Side-chain swaps in a minibinder against a bacterial DUF458 domain-containing protein

The starting design was a 63-residue minibinder with two helices. It could not be placed on its target, a bacterial DUF458 domain-containing protein, with any confidence, so at the outset there were no dependable contacts to describe. Every structure and every effect on binding reported here came from computation rather than experiment.

Starting design: MSREERRRLMEYIRKFLRPLQEKLDRLERAGDPDNAAFIRAIKRYMSKLRRMLEELEREQAQQ

Target: MGEGSCYHSPTLGRLSFQEVVDEILAMMAAAPEAPYEVVVGTDSQIYADEVDYVSAIVVHRVGRGGRYFWRREKDERPQSLRERIYREAWLSYETAEELIRALKDRGVSGFQLEIHVDIGRNGRTRDLVEEVVGMILGVGYRVRTKPEAYAASAVADRYT

Modelled complex:
Amino acid sequence: MGEGSCYHSPTLGRLSFQEVVDEILAMMAAAPEAPYEVVVGTDSQIYADEVDYVSAIVVHRVGRGGRYFWRREKDERPQSLRERIYREAWLSYETAEELIRALKDRGVSGFQLEIHVDIGRNGRTRDLVEEVVGMILGVGYRVRTKPEAYAASAVADRYT
Amino acid sequence: MSREERRRLMEYIRKFLRPLQEKLDRLERAGDPDNAAFIRAIKRYMSKLRRMLEELEREQAQQ
């Protein structure tokens, strides 16, 4: 429960997780018949010996603009590529589970949720990405990888 | 791979095995024959993860 639970919005500043849920509900209530897509993703960046994980929640009306929220956590320990990829996947899974539970508790279940793994399935990372994609698919989430995944990297580039 | 990095990787594999097992348990309780292939796929994947974990544990014991 503690560290890194504070979210941020470009227009609303700092938000608790519950406030993020309230904003999503307000968006859906304003156009309840619209199709919504929810995307959750986590990306990591290395600075010196620190790893900075940014998890993003993106909610948009299909074909329209949307809103996004993000949280950051740091780890001052050195971490291998494999560990970072696994942790990114786990953080995204946890965020998606928390979000789905919160929305369902508020009576909302008519949206599509997708997890983004912002690492390509080609080249040096292919086997690692396939491992975590399998885990995410196995627990029942839709998943998208690079180049189609965008959620966490777009937020990380802009706000970190 | 350092001893500490291996420990953390093993921890993440264990974390994923828990929700996979919960998913498998729910599917088996439902008893829907349309899920049979999916149940087999989950079981195969969990077996892969467990073998990976065992190998990492053996490597950890060698240090």

Each design was made from the best one so far, called the incumbent, and replaced it only by doing better. All swaps were in the binder.

1. As a variant of the starting design, I42Y was predicted to be about as effective a binder. The swap replaced a branched aliphatic side chain on helix 2 with a larger aromatic one bearing a hydroxyl. Neither version had a reliable position on the target, so contacts could not explain the tie. The starting design remained the incumbent.

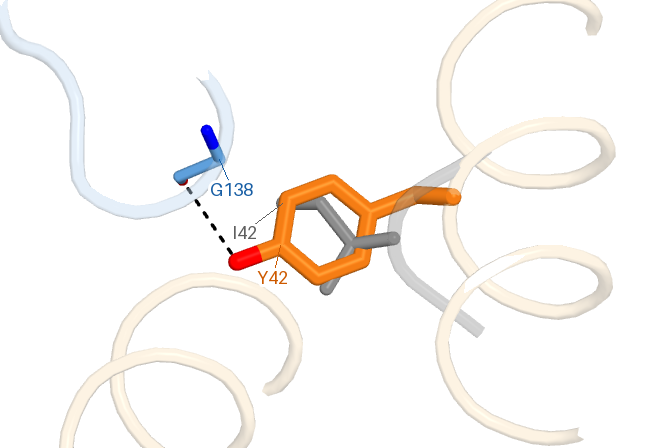
The I42Y swap and target G138, with the old side chain in gray, the new one in orange and the target in blue. Each close-up shows one of several predicted models, with close polar atoms joined by dashes; the text follows the consensus of the predictions, so the two can differ.

2. For F16Y, the computed binding verdict was unfavorable. This helix 1 swap kept the aromatic ring and added a hydroxyl, a group that is costly to bury without a good hydrogen-bond partner. With the placement uncertain both before and after, that cost was only a possible cause. The swap was dropped.

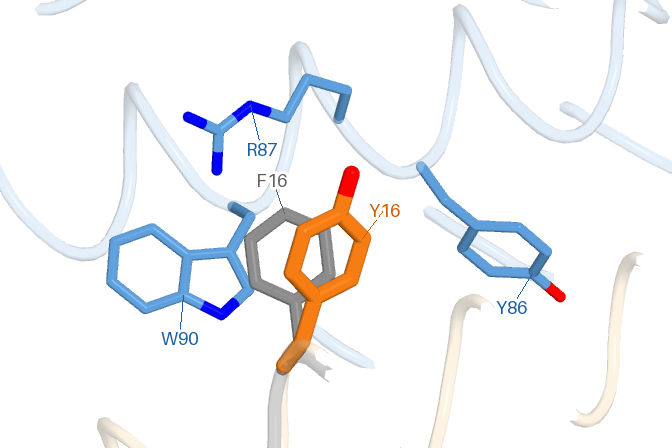
F16Y with target Y86, R87 and W90, the old binder laid onto the new pose.

3. Under F16H, predicted binding to the target was impaired. Histidine offered a smaller, more polar ring, and again there was no trustworthy pose to inspect. Together with the tyrosine result, this suggested that position 16 preferred a nonpolar side chain. F16 stayed.

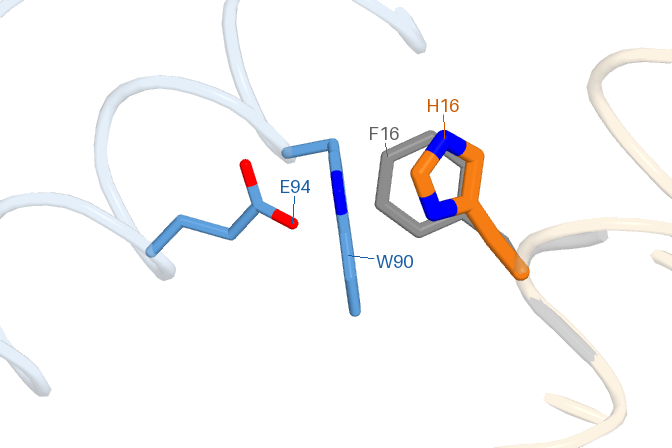
F16H with target W90 and E94, the old binder superimposed on the new pose.

4. The L20M variant was modelled as a far better binder than the incumbent. With leucine at this helix 1 position the binder had no settled placement, whereas with methionine it took a definite one, in which M20 lay against target M135, G138 and V139. Glycine has no side chain, so G138 left a shallow spot beside two hydrophobic neighbors. Methionine, unbranched and flexible, plausibly followed that surface better than the forked leucine could. This design became the incumbent.

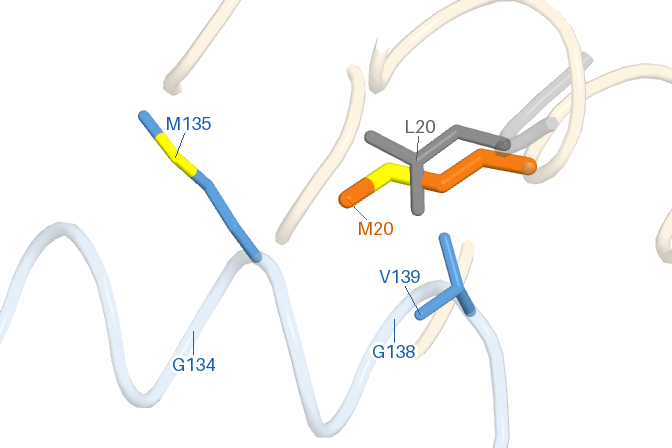
L20M with target G134, M135, G138 and V139.

5. There was reason to expect that F16W made binding weaker. In the incumbent, F16 nestled among target A89, W90, Y93 and M135, a largely hydrophobic patch. Tryptophan kept those partners and also reached target I136 and V139. Elsewhere, binder I42 gained contact with target G138, while binder M20 lost target V139. Touching more residues had not helped, perhaps because the bulkier ring changed how the surrounding surfaces met. The swap was not kept.

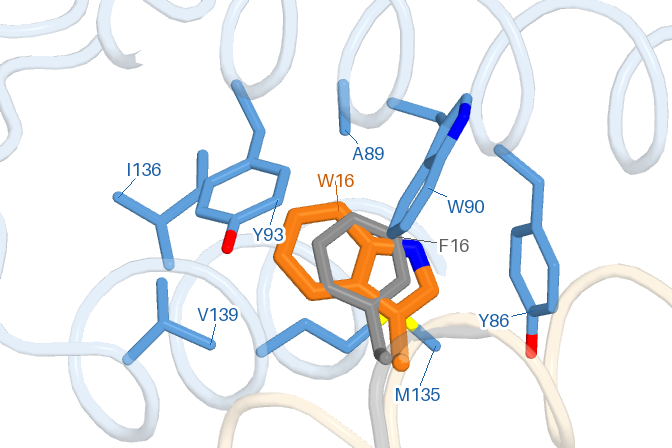
F16W among target A89, W90, Y93, M135, I136 and V139.

6. The K15Y variant was predicted to engage the target less strongly than the incumbent did. K15, on helix 1, rested against target W90, and tyrosine did the same. Two aromatic rings can pair well, but so can a tryptophan ring and the long, positively charged side chain of lysine. The contacts did not reveal why tyrosine fell short, and K15 stayed.

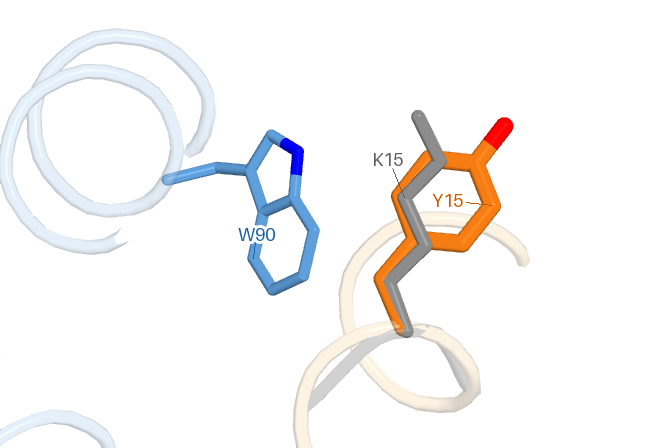
K15Y beside target W90.

7. As a variant of the incumbent, F16V was computed to be a far weaker binder. Phenylalanine had spanned target A89, W90, Y93 and M135, but with valine the binder could no longer be placed reliably at all. Valine is hydrophobic too, so the likely shortfall was in reach and shape, with a short, branched side chain unable to stand in for a broad ring. The incumbent stood.

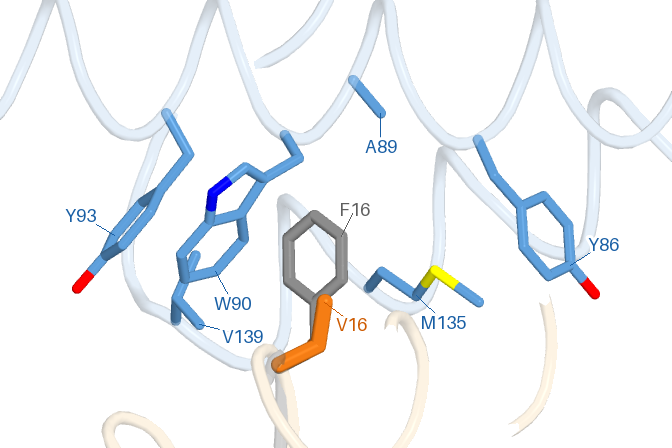
F16V laid onto the earlier design's pose, with target A89, W90, Y93 and M135.

8. For F16W with M52Y, the predicted binding verdict was unfavorable. W16 again extended to target I136 and V139. On helix 2, M52 had leaned on target E131, whereas Y52 lay against target R82 and hydrogen-bonded to it. Binder R8 and Y12 gained hydrogen bonds to the target's P78 backbone and R87, respectively, but binder R7 came near the like charge of target R77. Binder E5 also lost its hydrogen bond to target S80, and binder L9 and M20 parted from target E83 and V139. F16W had already done worse alone, so the tyrosine evidently did not rescue it. Neither swap was kept.

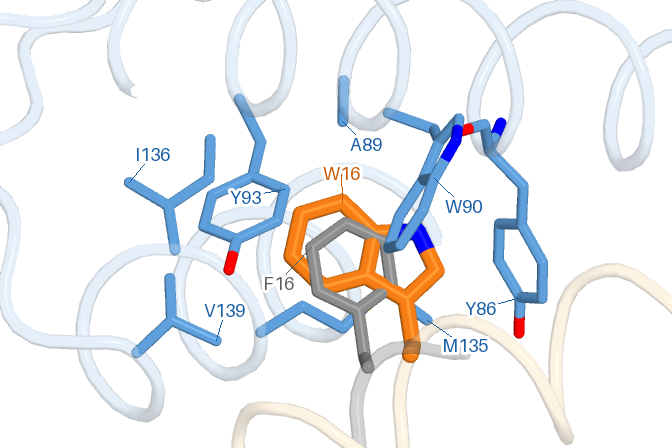
The F16W swap of this pair, with target A89, W90, Y93, M135, I136 and V139.

9. Under I13A with F16V, modelled binding was severely impaired. On helix 1, I13 had touched target Y86, next to the patch that held F16. Shortening both side chains removed hydrophobic bulk and left the binder without a dependable pose. Because F16V alone had done the same, this design said little about the separate value of I13. Both swaps were discarded.

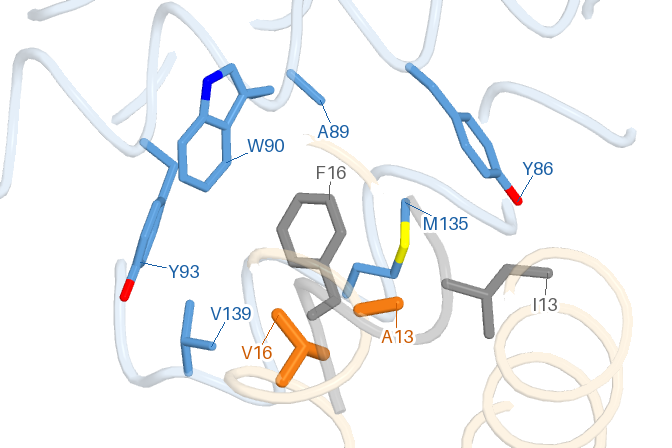
F16V and I13A with target Y86, A89, W90, Y93 and M135.

10. The K15M variant was predicted to be about as good a binder as the incumbent. Methionine lay against target W90, just as lysine had. The positive charge therefore seemed dispensable, and the contrast with tyrosine suggested that a slender, flexible chain suited this spot. A tie did not displace the incumbent, so K15 remained.

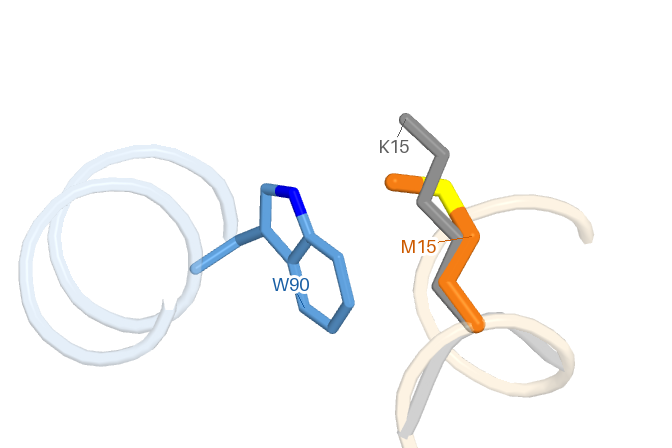
K15M beside target W90.

11. There was reason to expect that R8D with L49V made binding much weaker. R8, on helix 1, had touched target R77 and E83, forming a salt bridge with the glutamate despite the like charge of the arginine. Aspartate gave up that bridge and put a negative charge near E83. On helix 2, the smaller V49 still met target M135, as L49 had, but the binder's pose shifted. Turning attraction into repulsion was a plausible cause, though neither swap was tested alone. Neither was carried forward.

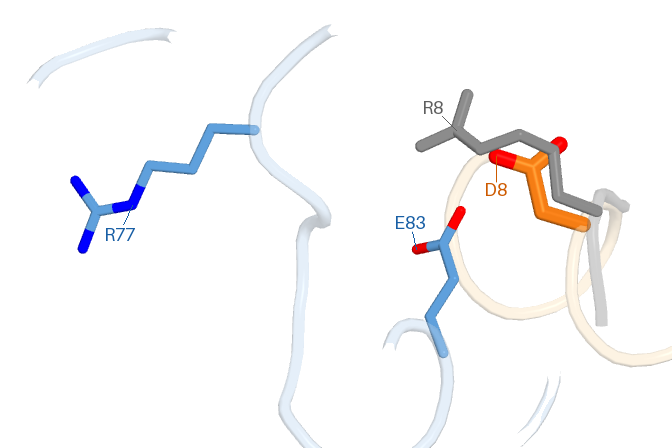
R8D with target R77 and E83.

12. The variant carrying E5R and M52Q was computed to engage the target far less strongly than the incumbent did. E5, near the start of helix 1, had hydrogen-bonded to S80 in a target loop, whereas arginine only grazed target P78, Q79, S80 and E83. Q52 made a hydrogen bond to target E131 in place of methionine's packing there. The lost hold on the loop may have outweighed that new bond, but the two effects could not be separated. The incumbent was unchanged.

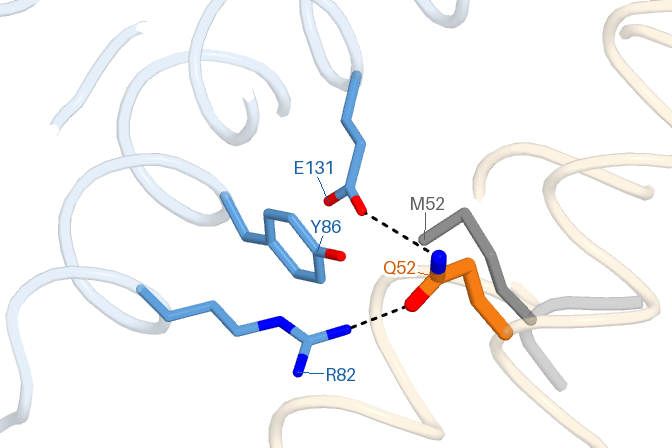
M52Q with target R82, Y86 and E131.

13. As a variant of the incumbent, R8T with K23N was predicted to be a stronger binder. T8 stayed against target E83, exchanging the salt bridge for a hydrogen bond and removing a positive charge from beside target R77. Farther along helix 1, K23 had rested on target G140, whereas N23 hydrogen-bonded to the backbone of target G138 and touched V139. Binder E5 gained contact with target E83, while binder Y45 lost target L137 and G138. Relief of repulsion, the new backbone bond or both could have supplied the gain. The two swaps joined L20M in the new incumbent.

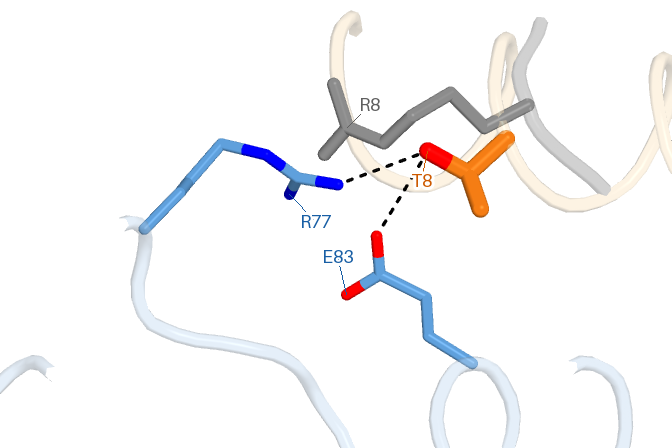
R8T with target R77 and E83.

14. For E5Q with F16Y, the computed binding verdict was strongly unfavorable. Q5 lost the hydrogen bond to target S80 and merely brushed that region. Y16 kept target A89, W90 and M135, lost Y93, and hydrogen-bonded to the target backbone at Y86, A89 and W90. Binder Y12 gained a hydrogen bond to target R87 and binder P19 met target W90, but T8 lost its bond to target E83 and M20 slipped off target V139. The new hydrogen bonds evidently did not compensate. Either swap could have contributed, since F16Y had already fared worse in the starting design, and both were dropped.

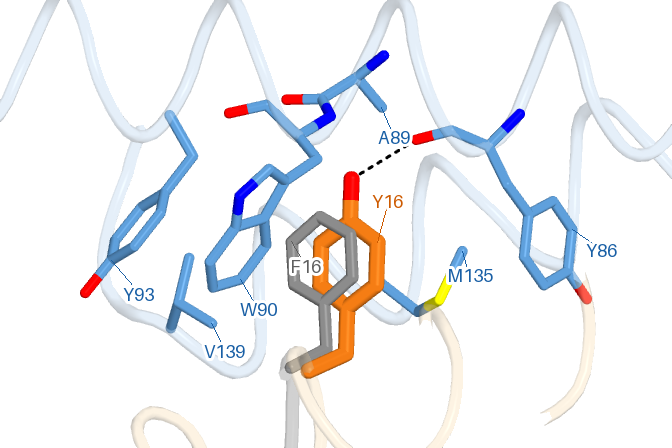
F16Y among target Y86, A89, W90, Y93 and M135.

15. Under Y12L, predicted binding was roughly preserved. At this helix 1 position, leucine met target Y86, R87 and W90, just as tyrosine had, which suggested that nonpolar bulk mattered more than the ring or its hydroxyl. Binder F16 lost target Y93 and binder M20 lost target V139, with little apparent net cost. The incumbent kept Y12.

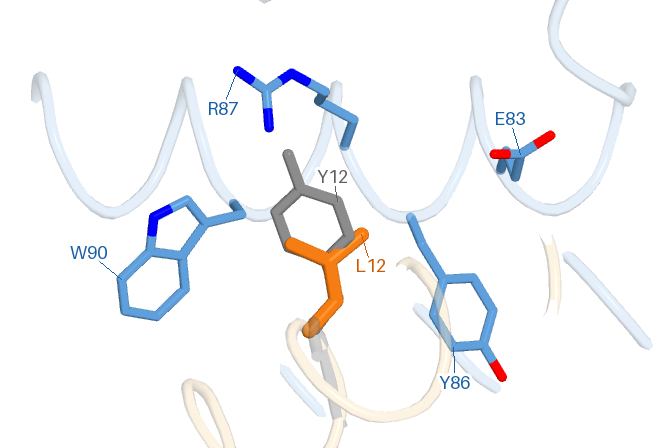
Y12L with target E83, Y86, R87 and W90.

16. The E4M variant was modelled as about as good a binder as the incumbent. E4, on helix 1, had both lain against target R77 and formed a salt bridge with it, and methionine kept only the packing. Salt bridges open to water often contribute little, because both charges are already well solvated when apart, and that may have applied here. E4 was retained.

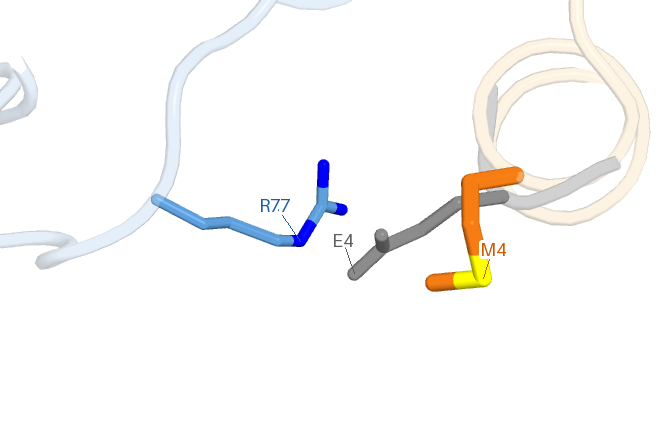
E4M beside target R77.

17. There was reason to expect that E5K made binding weaker. E5 had sat close to the like charge of target E83, so on charge alone lysine might have seemed the better partner. K5 did touch target S80 and E83, but the hydrogen bond to S80 was gone. This single swap gave the cleanest evidence that the bond was worth more than the charge reversal, in keeping with the paired designs that had put arginine or glutamine here. E5 stayed.

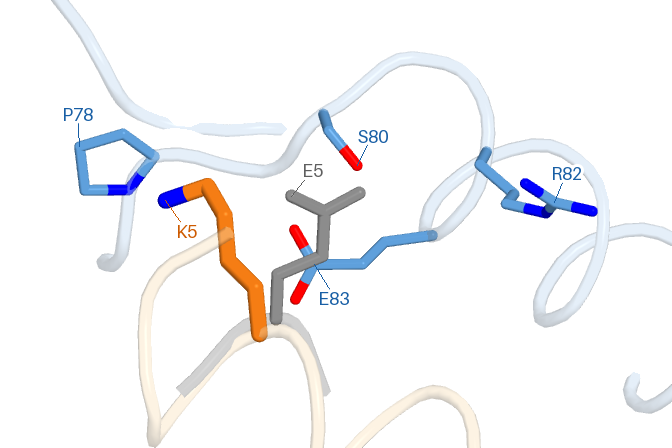
E5K with target P78, S80, R82 and E83.

18. The M52E variant was predicted to engage the target more strongly than the incumbent did. Where methionine had simply leaned on target E131, glutamate formed a salt bridge with target R82, an attraction that apparently outweighed the nearby negative charge of E131. Binder L49 also gained contact with E131. Binder F16 and M20 lost target Y93 and V139, respectively, another sign that those contacts were not essential. M52E was carried forward.

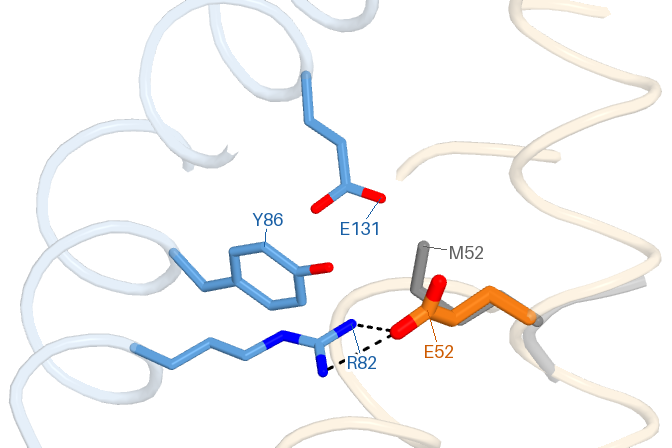
M52E with target R82, Y86 and E131.

The best design overall was this last incumbent, carrying R8T, L20M, K23N and M52E. It was predicted to bind far better than the starting design, and its interface was modelled with confidence.

Final design: MSREERRTLMEYIRKFLRPMQENLDRLERAGDPDNAAFIRAIKRYMSKLRRELEELEREQAQQ

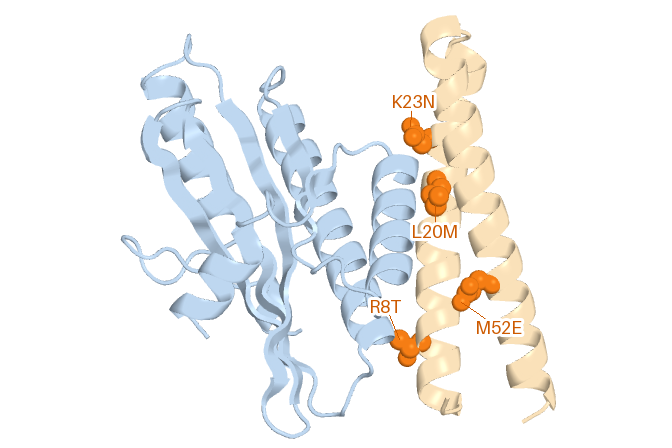
The whole final complex, with the target in pale blue, the binder in pale orange and the side chains that differ from the start as orange spheres.

Against this target, the predictions favored a hydrophobic center carried mainly by binder helix 1. Phenylalanine at position 16, set against target A89, W90 and M135, outperformed every larger, smaller or more polar replacement tried. Methionine at 20, over target M135 and G138, gave the one large gain. Position 12 accepted tyrosine or leucine, and position 15 a flexible lysine or methionine. On helix 2, F38, I42, Y45 and L49 lined the target helix running through E131 to G138, although their individual importance was not established.

Around that center, the predictions favored specific polar partners: glutamate at binder position 5 for target S80, glutamate at 52 for target R82, and, as a pair, the small neutral threonine at 8 and asparagine at 23, facing target E83 and the G138 backbone. The charge at position 4 appeared optional. They argued against replacing F16, putting tyrosine at 15 or giving up the hydrogen bond from E5, and, less certainly because it came with a second swap, against an acidic side chain at position 8 beside target E83.